# An antibody Fv against a basic, partly aromatic site on acylphosphatase

The site on this Bacillota acylphosphatase posed a mixed chemical problem. Arginines and lysines lay beside exposed aromatic rings and a glycine-rich loop, so an antibody Fv had to accommodate positive charge, nonpolar surface and bare backbone within one footprint. All structures and effects on binding were evaluated in silico, and none was measured.

Target sequence: MIRERLIISGNISEGGIRYFVQMKSSTLSLSGYVKRGLEGDIIVEAQGEKENIDKLKEKLKIGNGFFKVSEIKAEKIDIVSGEKFFAIK

Starting Fv: VH: QVQLVQSGAEVKKPGSSVKVSCKASGYIFTDLLIHWVRQAPGQGLEWMGEINPEDGVTDYNQRFKGRVTITADESTSTAYMELSSLRSEDTAVYYCARPYGEQSTYLAIWGQGTLVTVSS VL: DIVMTQTPLSLSVTPGQPASISCRSSQSLYPFPDGKGLHWYLQKPGQSPQLLIYEASNRASGVPDRFSGSGSGTDFTLKISRVEAEDVGVYYCMQSGFDPYTFGQGTKLEIK

Computed backbone of the complex, before any changes:
């Protein structure tokens, strides 16, 4: 179990990216959250199995046909004990 | 016990601004987005925007961009919506709303609404 | 913006009879789990909107089982199996899968 912070940029201001992340993360048994950043980026913290965090990144690169991710910066961070769900902030 | 309580009705002149408050209680204010929705008399519902009270990041419906400002004050658990350069077509009931929980996007809890009347 | 189109815009129903309201989105919502982005609200006369059905088919707390929702993709339906006097008001669908959130025009339900 690890936690990563993802900073996502691209053509992402519309197209439902926060809902997409929440739904995919929940399906992948990840906890954490997604929110808009101050600079128009999307910030994700995802916690769970590394394989499933990597799958989330791959799903983001594919997208939903409405948003387009150009870059994902990832950083390993400390886990949050007792976190059970994936939130939209 | 969860409540969103809004400020009272206002009468405004064209060209002025209005600021509506929405005081939250019964939950942790910074955990959930606050949304603003308006309804002109006899009309449907129109989403205006949202704020994350934890960091103040907003998202606005482009129809209101440049005229709407949404803010939040964590210390009073209160969100605000300010609409500037008022016109008669801005006469509406303004609602704040929040999602059911941290995993939901649907608006489950609504304030009582604030009537703003714009007339000369 | 995703346009949500409701039909009909008004209904006049004899008590005890069924009612059906359609909501169509201008774009498919299916990149999300079916129905996750589609919700129904009831606004009774003089009141704030209240959540009725969330995520296409789930009844909100306290909503009678005569209300049901279904649909996927672009086409969603709200059904009332037996309309009662307390069901009067305006019904709205809303999508939350894409920014900005958008509502249907509303369907006014009246008792005949």
């Amino acid at each position: 179990m690890i936690r990563e912070r993802l900073i996502i940029s691209g053509n992402i201001s519309e197209g439902g990216i926060r809902y997409f992340v929440q739904m995919k993360s929940s399906t992948l048994s990840l906890s954490g959250y997604v929110k808009r950043g101050l600079e128009g980026d999307i910030i994700v913290e995802a916690q769970g199995e590394k394989e499933n965090i990597d799958k989330l990144k791959e799903k983001l690169k594919i997208g939903n046909g409405f948003f387009k991710v150009s870059e994902i910066k990832a950083e390993k961070i400390d886990i949050v004990s007792g976190e059970k769900f994936f939130a939209i902030k | 016990q969860v409540q969103l309580v809004q400020s009272g009705a206002e009468v405004k002149k064209p060209g002025s601004s209005v600021k509506v408050s929405c005081k939250a209680s019964g939950y942790i204010f910074t955990d959930l987005l606050i949304h603003w929705v308006r309804q002109a008399p006899g009309q449907g519902l129109e989403w205006m925007g949202e704020i994350n009270p934890e960091d103040g990041v907003t998202d606005y419906n482009q129809r209101f961009k440049g005229r709407v400002t949404i803010t939040a004050d964590e210390s009073t658990s209160t969100a605000y919506m300010e609409l500037s350069s008022l016109r008669s077509e801005d006469t509406a009931v303004y609602y704040c709303a929040r999602p059911y929980g941290e995993q939901s996007t649907y608006l489950a809890i609504w304030g009582q609404g604030t009537l703003v009347t714009v007339s000369s | 913006d995703i346009v949500m189109t409701q039909t009909p815009l008004s209904l006049s129903v004899t008590p005890g009879q069924p009612a059906s309201i359609s909501c169509r989105s201008s774009q498919s919502l299916y990149p999300f789990p079916d129905g996750k982005g589609l919700h129904w609200y009831l606004q009774k006369p003089g009141q704030s909107p209240q959540l009725l059905i969330y995520e296409a088919s789930n009844r909100a707390s306290g909503v009678p089982d005569r209300f049901s929702g279904s649909g996927s993709g672009t086409d969603f339906t709200l059904k009332i199996s037996r309309v009662e006097a307390e069901d009067v008001g305006v019904y709205y669908c809303m999508q939350s899968g894409f920014d900005p959130y958008t509502f249907g025009q509303g369907t006014k339900l009246e008792i005949k």

HC and LC denote the binder's heavy and light chains, and numbering is sequential along each chain. At the start, acidic residues in CDR-H2 and CDR-L3 paired with target Arg18, Lys35, Arg36 and Lys89, while CDR-H3 and the LC loops covered target Tyr19, Met23, Phe66 and Phe85. Each mutant was made from the current lead and compared with it.

## 1. HC D59Y

HC D59Y, in CDR-H2, was predicted to bind far better than the starting Fv and became the current lead. The aspartate had formed a salt bridge with target Arg36. Tyrosine still lay against that arginine, and HC Glu50 took up the charge pairing, while contacts from HC Asn52 and Glu102 to target Lys89 and Phe85 lapsed. An aromatic ring beside one acid may have suited the arginine better than two neighbouring acids.

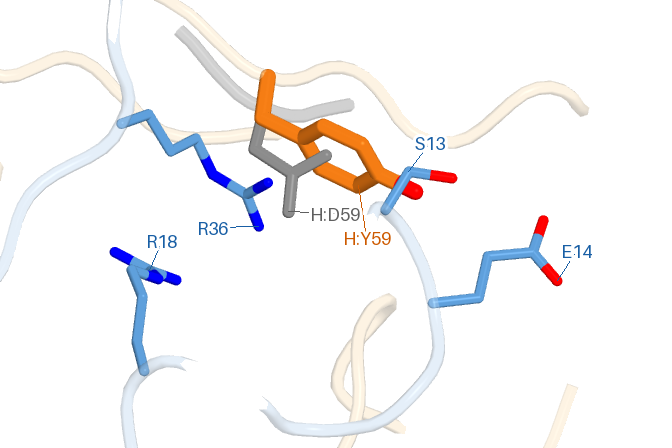
HC D59Y, with the old side chain in gray, the new one in orange and target Ser13, Glu14, Arg18 and Arg36 in blue. The close-ups each come from a single predicted structure, whose polar contacts are dashed; the description keeps to bonds found in a majority of the models.

## 2. LC P33E

LC P33E, in CDR-L1, came out ahead in the prediction and was kept. Neither residue touched the target consistently in this comparison, so contacts did not explain the gain. A freer loop or extra negative charge near a basic site might have contributed.

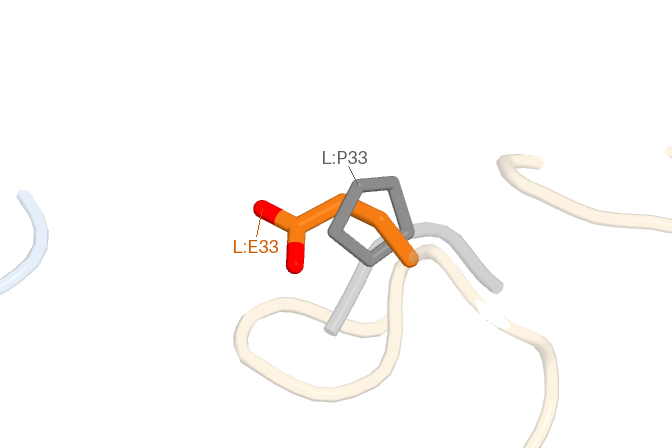
LC P33E, with no target residue near enough to draw.

## 3. HC Q103R + LC D99Q

HC Q103R + LC D99Q ranked far worse and was dropped. In CDR-H3, HC Gln103 had rested on target Phe85 and made a backbone hydrogen bond with target Gln22; in CDR-L3, LC Asp99 had paired with target Arg18 and Arg36. The mutant could not be placed reliably. Both replacements made the binder more positive, a plausible liability, but their effects could not be separated.

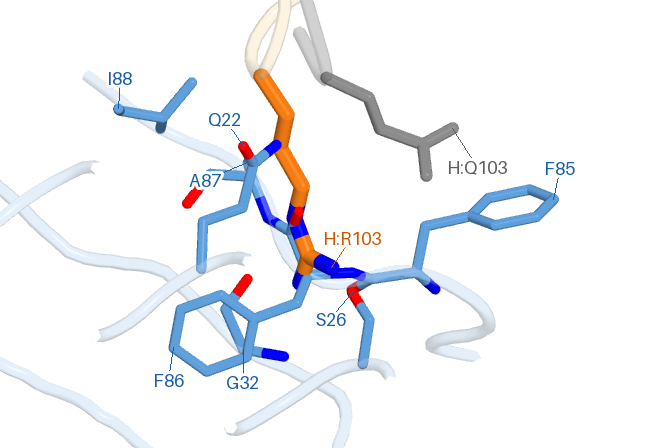
HC Q103R, overlaid on the earlier pose, with target Gln22, Phe85, Phe86 and Ile88 among the residues drawn.

## 4. HC Y59D

With HC Y59D, the modelled interface deteriorated sharply, and tyrosine stayed. The restored aspartate formed salt bridges with target Arg18 and Arg36, but HC Glu50 lost its own bridge to the latter. Direct charge pairing here apparently could not make up for the ring.

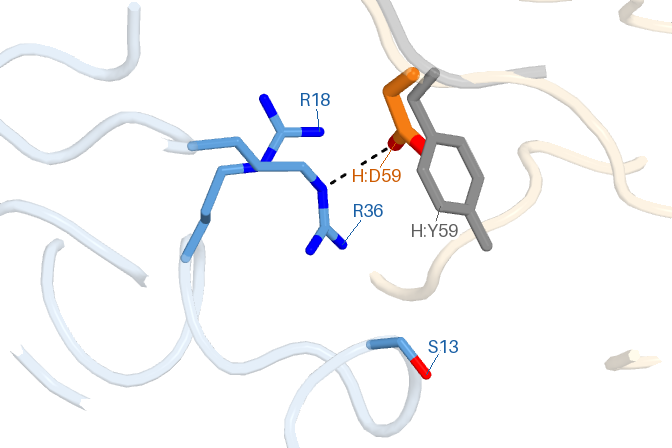
HC Y59D beside target Ser13, Arg18 and Arg36.

## 5. HC Y59K

HC Y59K underperformed badly in silico and was rejected. Tyrosine had lain against target Arg36, whereas the lysine mutant gave no dependable binding geometry. Repulsion from the nearby target arginines was a likely cause.

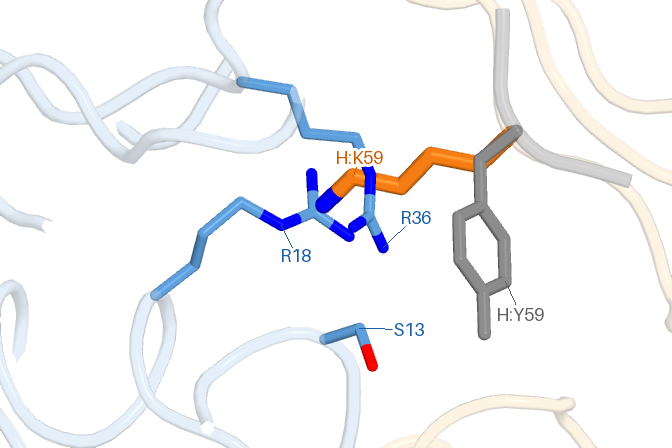
HC Y59K, superimposed on the earlier pose, with target Ser13, Arg18 and Arg36.

## 6. LC S96R

LC S96R, in CDR-L3, was predicted to bind worse and was not kept. Serine had only grazed target Tyr19. Arginine brought a positive charge close to target Arg18, probably at an electrostatic cost.

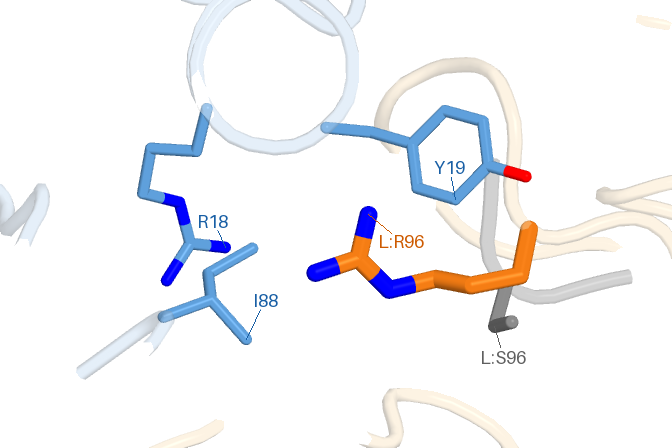
LC S96R with target Arg18, Tyr19 and Ile88.

## 7. HC Y59M

HC Y59M came out behind the current lead in the prediction. Like tyrosine, methionine leaned on target Arg36, but the salt bridge from HC Glu50 to that arginine disappeared. The setback was smaller than with aspartate or lysine, suggesting that this position preferred an uncharged side chain, and the ring most of all.

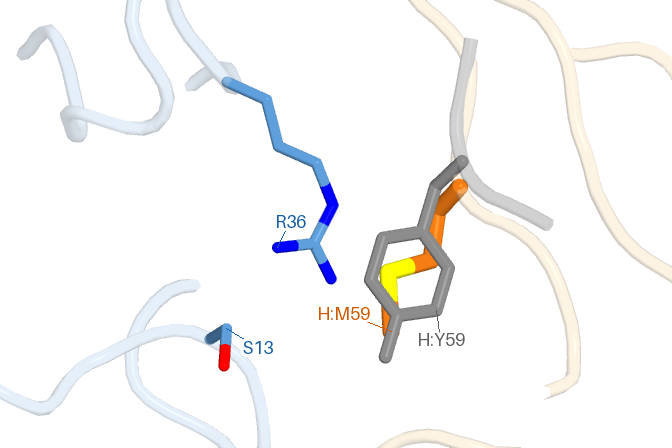
HC Y59M next to target Ser13 and Arg36.

## 8. HC Y59D + HC Q103R

HC Y59D + HC Q103R was predicted to bind far worse and was discarded. HC Asp59 again paired with target Arg36 in place of HC Glu50. HC Arg103 still touched target Phe85 but lacked the backbone hydrogen bond with target Gln22. Since HC Y59D alone had caused a large drop, the arginine's share remained uncertain.

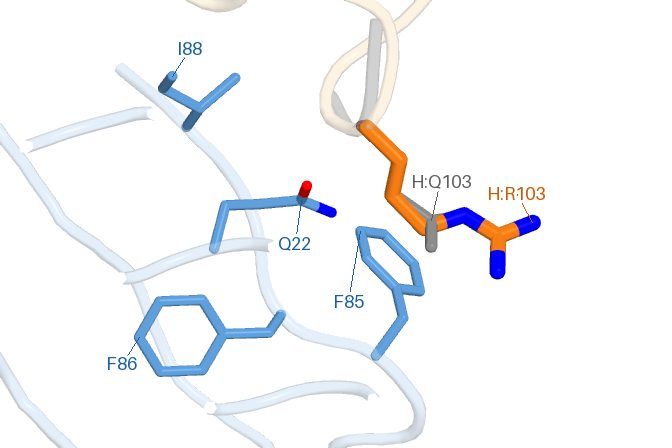
HC Q103R with target Gln22, Phe85, Phe86 and Ile88.

## 9. HC Q103V

HC Q103V ranked far worse, leaving glutamine in place. Valine preserved both the backbone hydrogen bond with target Gln22 and the contact with target Phe85, so its own contacts did not account for the result. Elsewhere, HC Thr105 left target Ile88 and LC Phe32 reached target Lys24. A beta-branched side chain may have shifted CDR-H3 unfavourably.

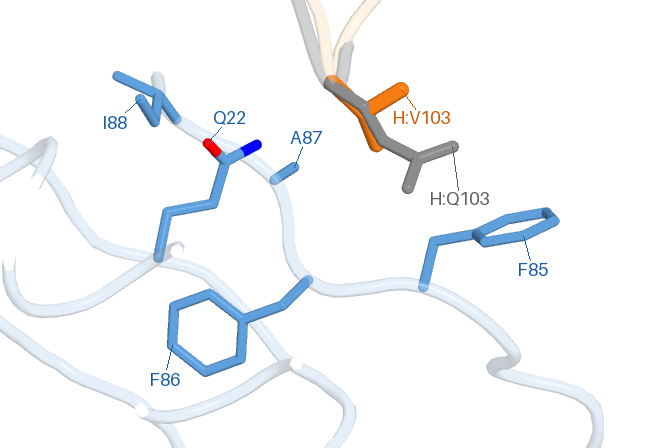
HC Q103V with target Gln22, Phe85, Phe86, Ala87 and Ile88.

## 10. LC D99Y

LC D99Y fell far behind in the prediction and was set aside. It removed the carboxylate that had paired with target Arg18 and Arg36, and no trustworthy arrangement of the complex emerged. Together with mutant 3, this suggested a need for the acid, although tyrosine's bulk could also have interfered.

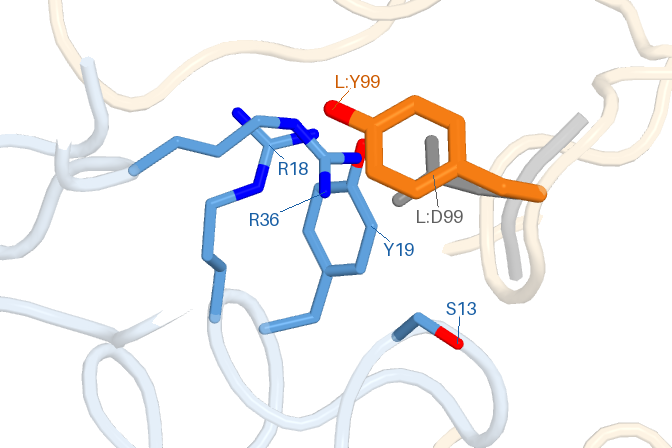
LC D99Y, overlaid on the earlier pose, with target Ser13, Arg18, Tyr19 and Arg36.

## 11. HC I28T + LC G37V

With HC I28T + LC G37V, the modelled interface improved, and both replacements were carried forward. In CDR-L1, valine met target Tyr19 where glycine had made no lasting contact. LC Lys36 also settled against that tyrosine, while HC Gln103 lost its hydrogen bond with target Gln22. HC position 28, in CDR-H1, did not engage the target with either residue. Covering the aromatic ring was a plausible explanation, but neither replacement was tested alone.

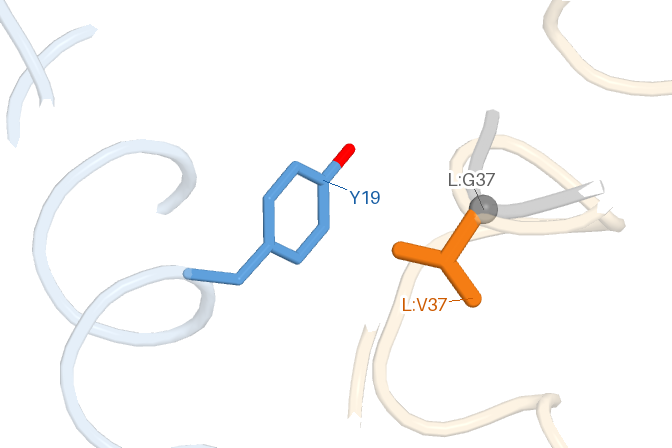
LC G37V beside target Tyr19.

## 12. HC L33F

HC L33F, in CDR-H1, underperformed by a wide margin in silico and was rejected. Leucine had rested against target Lys89, and phenylalanine reached target Ile88 as well. Although LC Tyr30 also gained a contact with target Asn64, HC Val57, HC Thr105 and LC Phe32 lost theirs with target Gly37, Ile88 and Tyr19, respectively. The larger ring may have pushed the surfaces out of register.

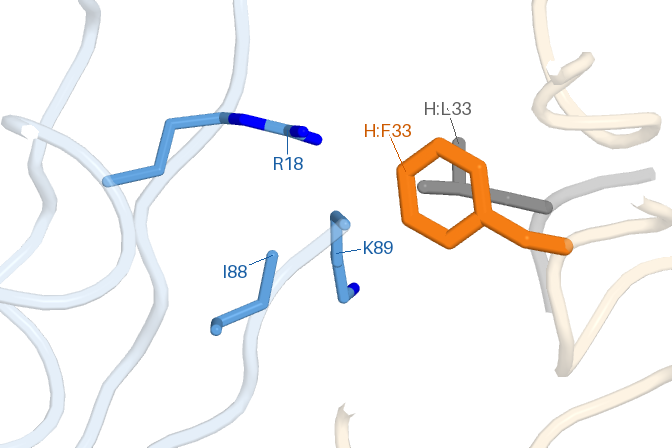
HC L33F with target Arg18, Ile88 and Lys89.

## 13. LC P100K

LC P100K, in CDR-L3, ranked better and became the current lead. Neither proline nor lysine made a persistent contact. However, the adjacent LC Asp99 now touched target Glu14 and hydrogen-bonded to the backbone of target Gly15, and HC Tyr59 bonded to the backbone of target Ser13. LC Lys36 left target Tyr19. Removing the proline may have let nearby residues fit the target's glycine-rich loop more closely.

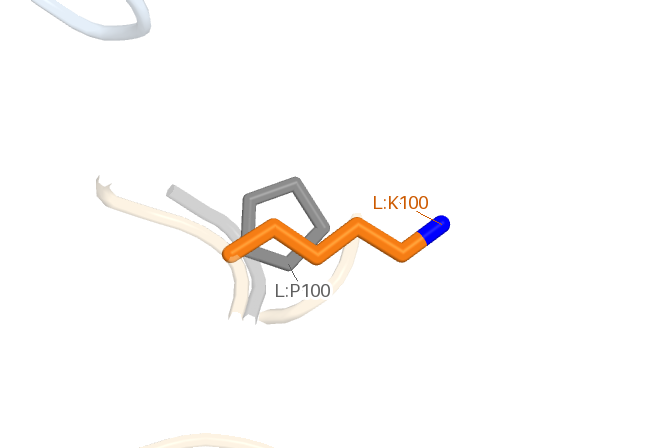
LC P100K, with no target residue within drawing range.

## 14. LC Y30Q

LC Y30Q, in CDR-L1, ranked about level with the current lead and was not adopted. Neither side chain held a contact with the target. LC Phe32 gained one with target Phe66, without evident benefit.

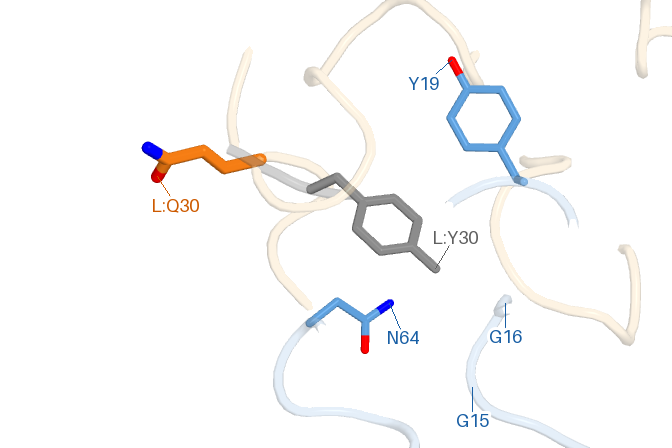
LC Y30Q with target Gly15, Gly16, Tyr19 and Asn64.

## 15. LC Y30L

LC Y30L left predicted binding essentially unchanged, so tyrosine remained. Leucine likewise found no regular partner, and LC Phe32 again met target Phe66. The position appeared to tolerate aromatic, polar and aliphatic residues alike.

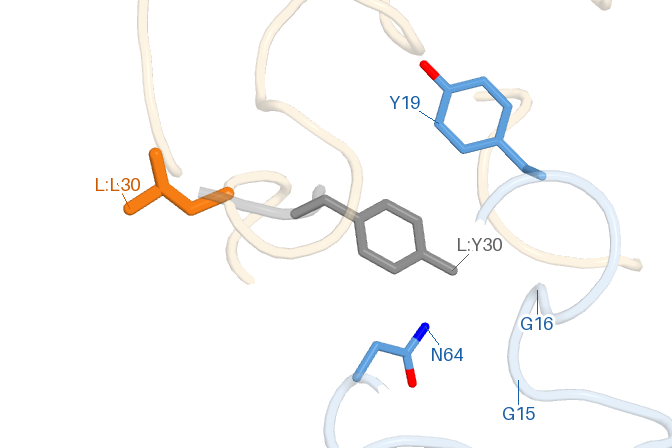
LC Y30L with target Gly15, Gly16, Tyr19 and Asn64.

## 16. HC E102Q

HC E102Q, in CDR-H3, performed about the same in silico and was not retained. Both residues lay against target Phe85 and shared a main-chain hydrogen bond with target Ile88. Neither interaction required a charge, which probably explained the tolerance.

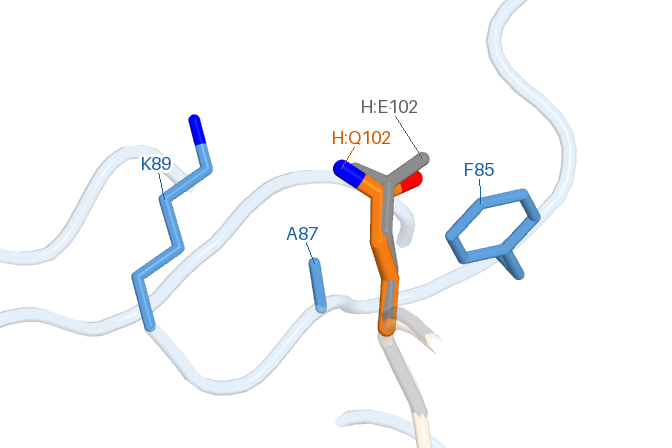
HC E102Q with target Phe85, Ala87 and Lys89.

## 17. HC S104T

With HC S104T, also in CDR-H3, the modelled interface held roughly steady, and serine was kept. Both residues only brushed target Ile88, so the added methyl group seemed to have little to act on.

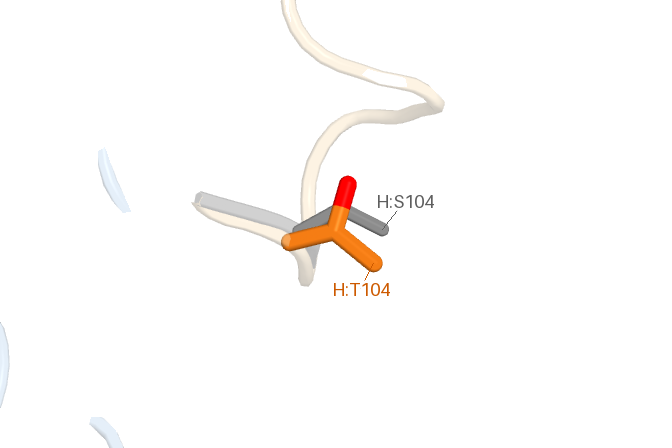
HC S104T, with no target residue close enough to show.

## The final design and what the site favoured

Mutant 13 was the best overall, carrying HC I28T + HC D59Y + LC P33E + LC G37V + LC P100K. It was predicted to bind far better than the starting Fv, and its interface was modelled with confidence.

Final Fv: VH: QVQLVQSGAEVKKPGSSVKVSCKASGYTFTDLLIHWVRQAPGQGLEWMGEINPEDGVTYYNQRFKGRVTITADESTSTAYMELSSLRSEDTAVYYCARPYGEQSTYLAIWGQGTLVTVSS VL: DIVMTQTPLSLSVTPGQPASISCRSSQSLYPFEDGKVLHWYLQKPGQSPQLLIYEASNRASGVPDRFSGSGSGTDFTLKISRVEAEDVGVYYCMQSGFDKYTFGQGTKLEIK

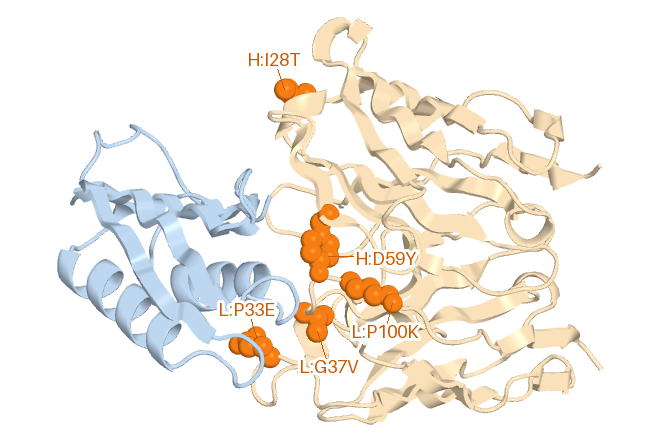
The whole final complex, with the target in pale blue, the binder in pale orange and side chains that differ from the start as orange spheres.

The predictions favoured acids and an aromatic ring working together at the target's arginines. In the final model, HC Glu50 paired with target Arg18 and Arg36, while LC Asp99 paired with target Arg36 and bonded to the backbone of target Gly15 and Gly16. HC Tyr59 lay against target Arg36 and outranked aspartate, lysine and methionine. HC Glu54 and Asp55 met the target's lysines, though neither was varied.

On the nonpolar surfaces, the favoured design had LC Val37 on target Tyr19, LC Phe98 on target Phe66, LC Glu33 now against target Met23, and HC Glu102 and Gln103 on target Phe85. The charge at HC 102 appeared dispensable, and the predictions preferred glutamate at LC 33 and lysine at LC 100 to the original prolines.

The changes to avoid, by these predictions, were positive charge near the target arginines at HC 59 or LC 96, loss of the acid at LC 99, beta-branched valine at HC 103, and a bulky ring in place of leucine at HC 33.